The target was a DUF892 family protein from Posidoniimonas, or possibly one domain of it: MLSDALDIYLNDHLAVLVAERELCQRMEQENEQTPLAGYLQEHRGLCEEGERIVRDLLKSRGANASSLKTTAAWLAEKLGRLKLNGQITGYAPASRVLELEGLTVATQARLMLWRCLSASGVTFAGEPSPDWDELCDQADRQLAELRALQSAAAADAFGDA

The starting design was a nanobody: QVKLEESGGGLVQAGGSLRLSCAASGRTDSILTMGWFRQTPGKERELVAAITWRSGFTHYADSVKGRFTISRDNAKSTVYLQMNSLKPEDTAVYYCAALVLDSFKDYWGPGTQVTVSS

Co-folded model of the target and the binder:
């Protein structure tokens, strides 16, 4: 039973990290014929690292990752895939805009998670803490890149016809 | 804009090696990711390997892991694909591609043929 606000916060962010990773996976499949897939594979790897860090921290605190929230996030992502595939078949320009927005929001949440953990002084039992500055720098760089990619996608999808 | 020029393709016996190069010219300061793709007749292009320009993160298709190595030289705006232990199924046209931040369109080279004889 979770009674610590930090454990609740970590579990909520874990759900967002899982959703981010699964969105990356879907985007990789939709873009596997373009160099965007390579960029997304790096992004997915950073999500996986983030998941590991959060799970390790929950474990070191004697807390468990919430299977109900993780399952709900997984189900929401699967339902989102079905709706997108049912409404937009193939890779439509507007789909890229929405997907990049989703990644941008999730990456911002990940940055705020790292900033919060850095500021809180949280420690890992028996392990050195992650390099919070490097994790923040990674997320900041990704945000700048995602903003540029989303603007380009928006120009293509909604621009002068 | 960005222009991509591949070199190093050719005919090689199974088990042999080739090294592909792709030089980028033009506005190369906006390159985010470069990669190698291949296409066999009747199939869609598939990603072979990719490298992110700033961090150097690499990704490989499962079919080439352990045999192919992608690398970059940022000063020369060039990406390389070292292909070892080549198999007949690696026969394809290999394309260099770049994702550029300030352009919506991906940039592609003209392609270079790699043929692996048994």
């Amino acid at each position: 039973m979770l009674s610590d606000a930090l454990d609740i916060y970590l579990n909520d962010h874990l759900a967002v990290l899982v959703a981010e990773r699964e969105l990356c996976q879907r985007m990789e499949q939709e873009n596997e014929q373009t160099p965007l897939a390579g960029y997304l594979q790096e992004h997915r790897g950073l999500c996986e690292e983030g998941e590991r860090i959060v799970r390790d921290l929950l474990k070191s605190r004697g807390a468990n990752a919430s299977s109900l929230k993780t399952t709900a996030a997984w189900l929401a992502e699967k339902l989102g895939r079905l709706k997108l595939n049912g409404q937009i078949t193939g890779y439509a320009p507007a789909s890229r805009v929405l997907e990049l927005e989703g990644l941008t929001v999730a990456t911002q949440a990940r940055l705020m998670l790292w900033r919060c953990l850095s500021a809180s002084g949280v420690t890992f039992a028996g392990e050195p803490s992650p390099d919070w500055d490097e994790l923040c720098d990674q997320a900041d760089r990704q945000l700048a890149e995602l903003r540029a990619l989303q603007s380009a996608a928006a120009a293509d999808a909604f621009g002068d016809a | 804009q960005v222009k991509l020029e591949e070199s190093g393709g050719g005919l090689v016996q199974a088990g042999g090696s080739l090294r592909l190069s792709c030089a980028a010219s033009g506005r190369t300061d906006s390159i985010l990711t470069m990669g190698w793709f291949r296409q066999t007749p009747g199939k869609e292009r598939e990603l072979v390997a990719a490298i992110t320009w700033r961090s150097g993160f690499t990704h490989y298709a499962d079919s080439v892991k352990g045999r192919f190595t992608i690398s970059r030289d940022n000063a020369k705006s060039t990406v390389y694909l070292q292909m070892n232990s080549l198999k007949p199924e690696d026969t394809a046209v290999y394309y260099c591609a770049a994702l550029v931040l300030d352009s919506f369109k991906d940039y592609w080279g003209p392609g270079t043929q790699v043929t692996v004889s048994s």

The structures and outcomes here were all computed, and none was tested by experiment. Residues are numbered sequentially along each chain, without an antibody numbering scheme.

The nanobody sat across a mostly helical surface. Its framework and CDR3 gathered around the target's loop from Gln33 to Pro35, while CDR2 met the target's Gln41, Glu42 and Arg141. CDR1 touched the target's Gly38, Tyr39, Glu145 and Leu149, and CDR3 reached on to its Arg96, Ala152 and Ala153. Every change was made in the binder.

## Trial 1: positions 32 and 103

The variant with valine in place of Leu32 and isoleucine in place of Ser103 was predicted to bind far less avidly than the starting design. No reliable pose emerged. Leu32 had rested against the target's Tyr39, Glu145 and Leu149, whereas Ser103 only grazed its Ala152. Valine may have been too short, but either change could have been responsible.

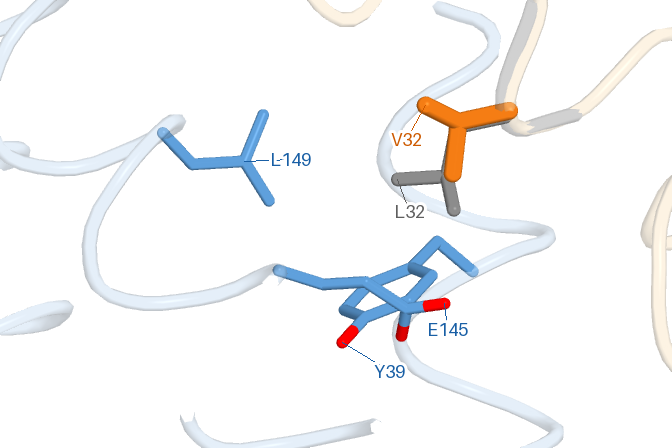
Valine in place of Leu32, laid onto the earlier pose by the target's Tyr39, Glu145 and Leu149, with the old side chain gray, the new one orange and target residues blue. Here and below, any dashes link polar atoms that lie close in one sampled model; the text follows the consensus of the predictions, so the two can differ.

## Trial 2: positions 54 and 59

Next came glutamine in place of Arg54 and tyrosine in place of His59; predicted affinity fell sharply. The complex could not be placed with confidence. Arg54 had lain near another positive charge, the target's Arg141, and His59 had hydrogen-bonded to its Gln41. Losing that bond may have outweighed any relief from repulsion, though the changes were not separated.

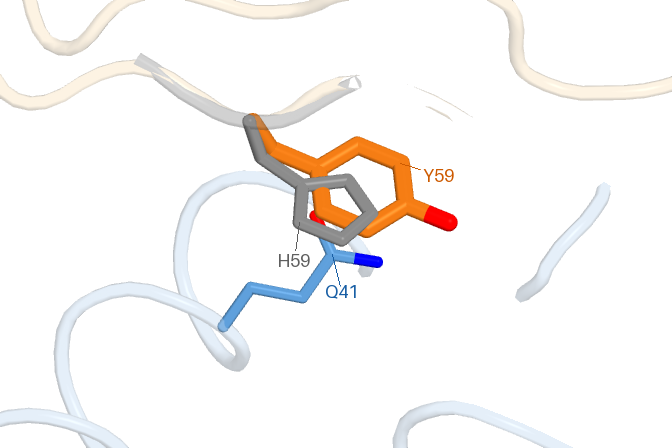
Tyrosine in place of His59, laid onto the earlier pose by the target's Gln41.

## Trial 3: position 97

With tryptophan in place of Ala97, the binder was expected to hold the target much less strongly. Alanine had sat against the target's Pro35, and the variant found no convincing pose. A large, rigid double ring probably could not fit there.

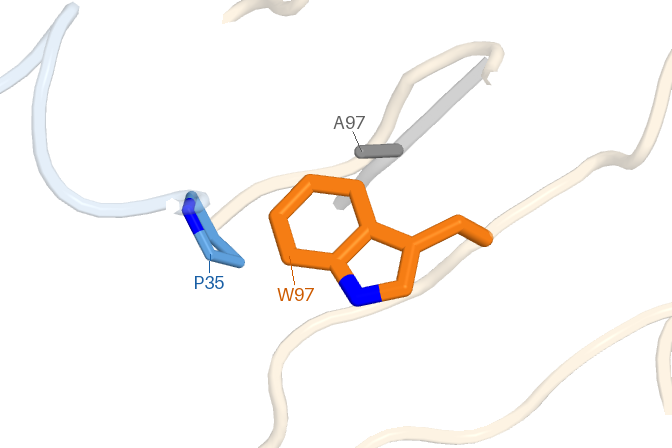
Tryptophan in place of Ala97, beside the target's Pro35.

## Trial 4: positions 33 and 100

Putting valine in place of Thr33 and alanine in place of Val100 made modelled binding far weaker. The pose became uncertain. Thr33 had touched the target's Gly38, while Val100 had no consistent partner. That cast suspicion on the lost threonine hydroxyl, although alanine could also have altered CDR3's shape.

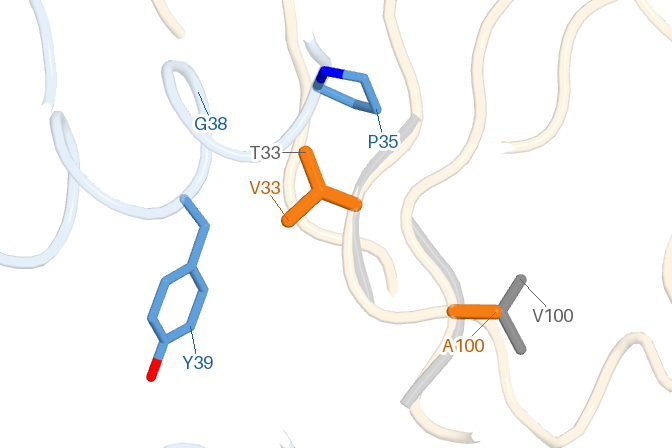
Valine in place of Thr33 and alanine in place of Val100, laid onto the earlier pose with the target's Pro35, Gly38 and Tyr39.

## Trial 5: positions 52 and 104

With isoleucine in place of Thr52 and glycine in place of Phe104, computed affinity went down steeply. No dependable pose remained. Thr52 had leaned on the target's Glu42, and Phe104 had covered its Arg96, Ala152, Ala153 and Asp156. Removing the ring plausibly cost substantial packing, but its share of the loss was unknown.

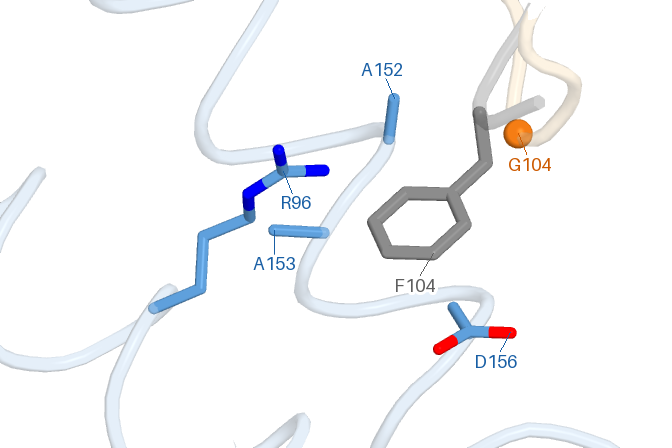
Glycine in place of Phe104, laid onto the earlier pose by the target's Arg96, Ala152, Ala153 and Asp156.

## Trial 6: position 55

The variant with asparagine in place of Ser55 was predicted to bind about as well as the running best. Both side chains hydrogen-bonded to the target's Glu42, and the binder's Thr52 now did so too. Either small donor apparently suited the carboxylate. The starting design remained the running best.

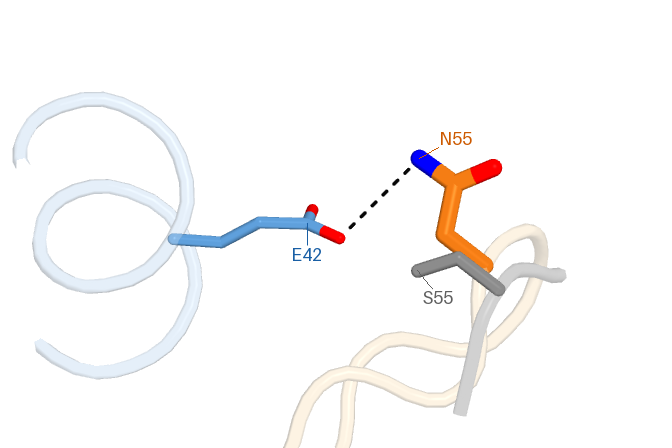
Asparagine in place of Ser55, beside the target's Glu42.

## Trial 7: positions 54 and 101

Then came serine in place of Arg54 and arginine in place of Leu101; predicted affinity increased. Serine barely reached the target's Arg141, so the close pairing of like charges was gone. Leu101 had touched the target's Glu145 and Ala148, and arginine kept only the Ala148 contact. Reduced repulsion was a plausible explanation, though the earlier variant with glutamine at 54 had also removed that charge, and neither change was tried alone. Both were carried forward.

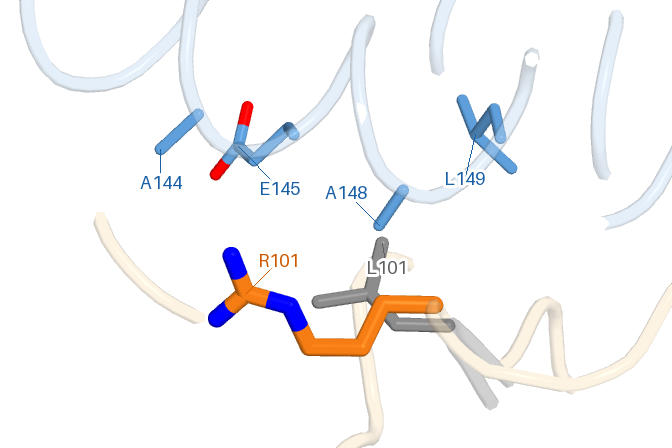
Arginine in place of Leu101, with the target's Ala144, Glu145, Ala148 and Leu149.

## Trial 8: position 33

Given valine in place of Thr33, now on its own, the binder was predicted to bind less strongly. Threonine had lain against the target's Gly38, and with valine the pose was unresolved. The two are similar in shape, which suggested that the hydroxyl mattered.

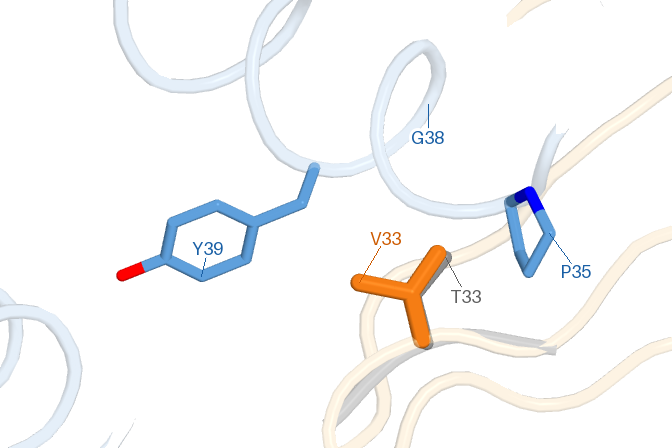
Valine in place of Thr33, laid onto the earlier pose by the target's Pro35, Gly38 and Tyr39.

## Trial 9: position 100

Introducing aspartate in place of Val100 made modelled binding far tighter. Both residues merely brushed the target's Leu149, so direct contact did not explain the gain.

The neighbors shifted, however. The binder's Arg101 gained the target's Glu145, and its Phe104 gained the target's Leu36 and Leu149 while leaving Ala152. The binder's Leu99 let go of the target's Tyr39 and Leu149. Aspartate may have favored a better-fitting CDR3 shape, and it joined the running best.

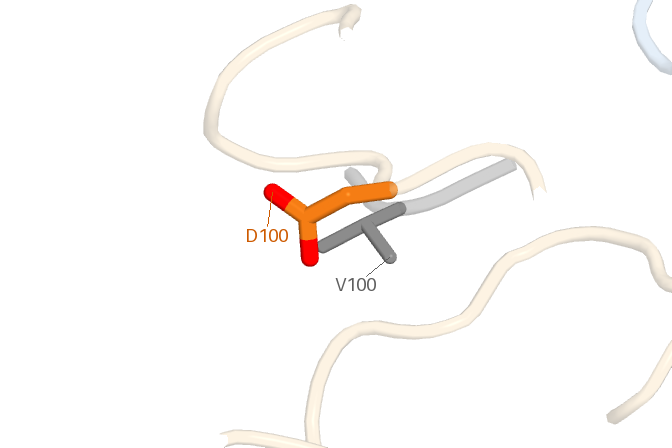
Aspartate in place of Val100, with no target residue near enough to draw.

## Trial 10: position 57

With serine in place of Phe57, predicted affinity dropped a long way. The ring had lain across the target's Gln41 and Glu42, and serine reached only Glu42. Even polar side chains have carbon stems to pack against, and covering them seemed important. The binder's Phe104 regained the target's Ala152, evidently without compensating.

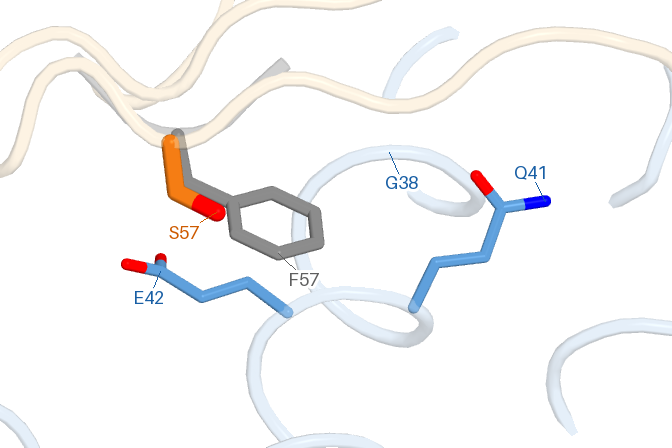
Serine in place of Phe57, with the target's Gly38, Gln41 and Glu42.

## Trial 11: position 33

The variant with valine in place of Thr33, made on the new running best, was predicted to bind less avidly. Threonine had touched the target's Gly38, while valine also reached its Pro35 and Tyr39, and the binder's Phe104 picked up the target's Ala152. The added contacts did not account for the loss, which again pointed toward the missing hydroxyl.

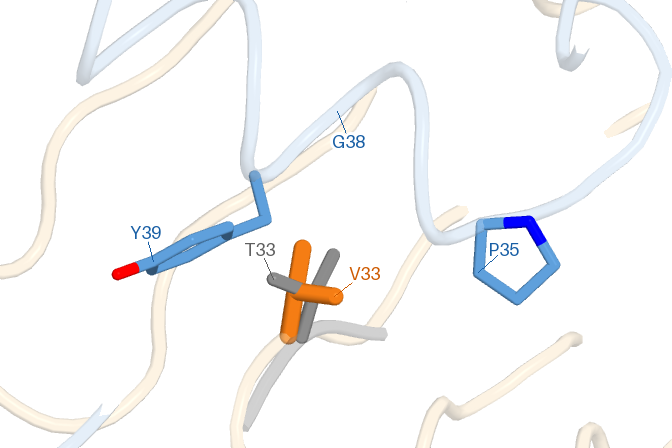
Valine in place of Thr33, with the target's Pro35, Gly38 and Tyr39.

## Trial 12: position 52

Next was isoleucine in place of Thr52, alone this time; computed affinity decreased. Threonine had both touched and hydrogen-bonded to the target's Glu42. Isoleucine kept the touch and added the target's Tyr39, but could not make the bond. Extra nonpolar contact was apparently a poor trade beside a carboxylate.

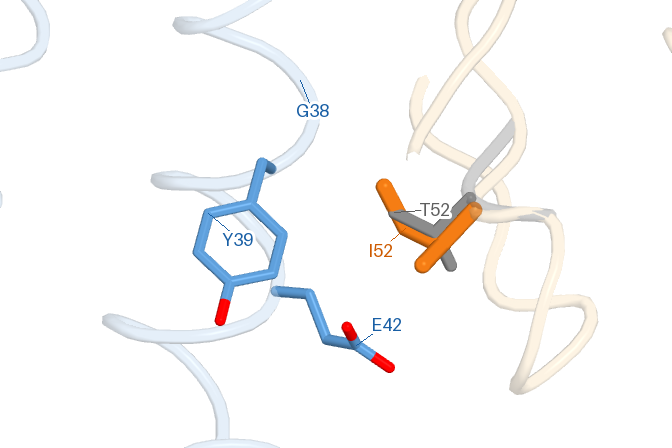
Isoleucine in place of Thr52, with the target's Gly38, Tyr39 and Glu42.

## Trial 13: position 97

With methionine in place of Ala97, the binder was predicted to grip the target more strongly. Methionine still rested on the target's Pro35, and its flexible chain perhaps filled space that tryptophan could not fit.

Around it, the binder's Thr33 gained a hydrogen bond to the backbone of the target's Pro35, and the backbone of the binder's Leu47 bonded to the target's Gln33, which lost its bond to the binder's Glu44. The binder's His59 shifted its packing from the target's Gln41 to Ala37, and the binder's Trp108 left Pro35. Methionine was carried forward.

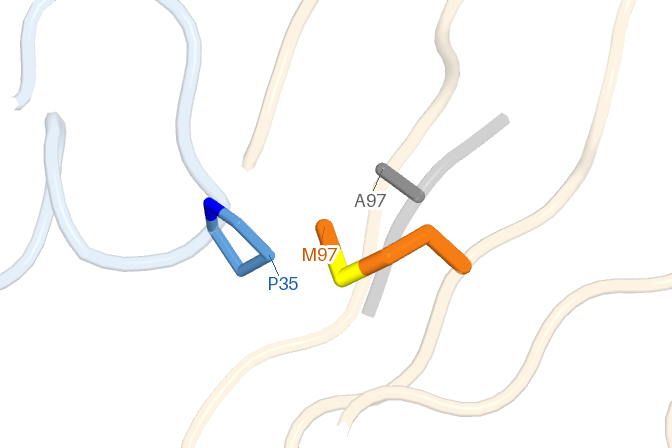
Methionine in place of Ala97, beside the target's Pro35.

## Trial 14: position 101

Putting tyrosine in place of Arg101 was expected to make binding much weaker. Arginine had stretched along the target's Glu145, Ala148 and Leu149, and the variant had no trustworthy pose. Since leucine had also held a pose here, the stiff ring may have mattered as well as the lost charge.

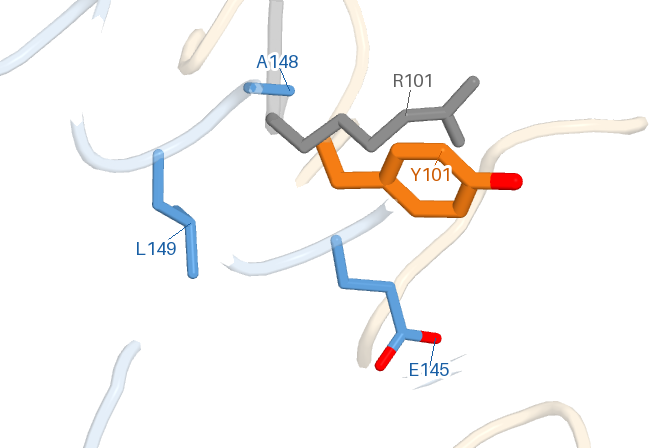
Tyrosine in place of Arg101, with the target's Glu145, Ala148 and Leu149.

## Trial 15: positions 99 and 104

With histidine in place of Leu99 and asparagine in place of Phe104, modelled affinity fell steeply. Histidine kept the target's Pro35 but lost its Leu36. Phe104 had nestled among the target's Leu36, Arg96, Leu100, Leu149 and Ala153, whereas asparagine touched only Ala152. The binder's Thr52 also stopped packing against the target's Glu42. Polar side chains seemed ill suited to this largely hydrophobic patch, though the two effects could not be separated.

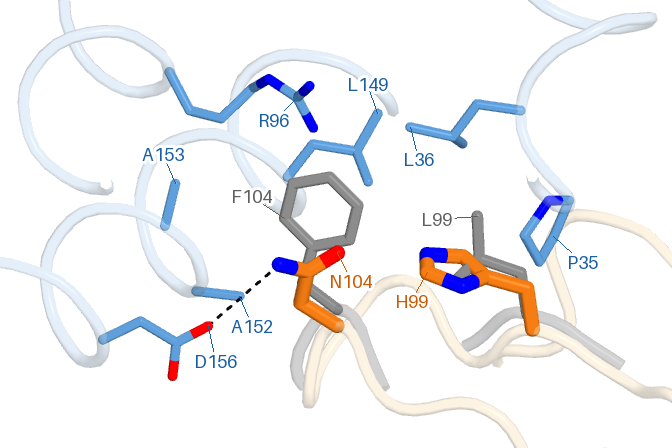
Histidine in place of Leu99 and asparagine in place of Phe104, with target residues including Pro35, Leu36, Leu149 and Ala152.

## The overall best

The best design came from trial 13 and carried Ser54, Met97, Asp100 and Arg101: QVKLEESGGGLVQAGGSLRLSCAASGRTDSILTMGWFRQTPGKERELVAAITWSSGFTHYADSVKGRFTISRDNAKSTVYLQMNSLKPEDTAVYYCMALDRDSFKDYWGPGTQVTVSS

It was predicted to bind far better than the start, with a confidently modelled interface in which Ser54 hydrogen-bonded to the target's Glu145.

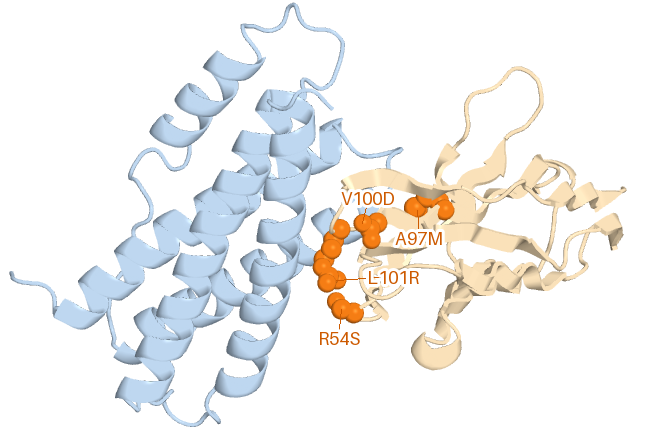
The whole final complex, with the target pale blue, the binder pale orange and the changed side chains as orange spheres.

## What this target wants

The predictions favored hydrophobic cover for the target's Pro35, Leu36 and Leu149, supplied by the binder's Leu32, Phe37, Met97, Leu99 and Phe104. Of those, only position 97 was changed alone.

They also favored hydrogen-bond donors: threonine at 52 and serine or asparagine at 55 for the target's Glu42, histidine at 59 for its Gln41, and threonine at 33 for its Pro35 backbone. Phenylalanine at 57 covered the target's Gln41 and Glu42. Serine at 54 and arginine at 101 were favored as a pair, and aspartate at 100 seemed to help indirectly.

The predictions argued against bulky rings at 97 or 101, nonpolar replacements for the threonines at 33 and 52, and a small side chain at 57. More tentatively, they discouraged giving up the ring at 104 or placing a positive charge beside the target's Arg141.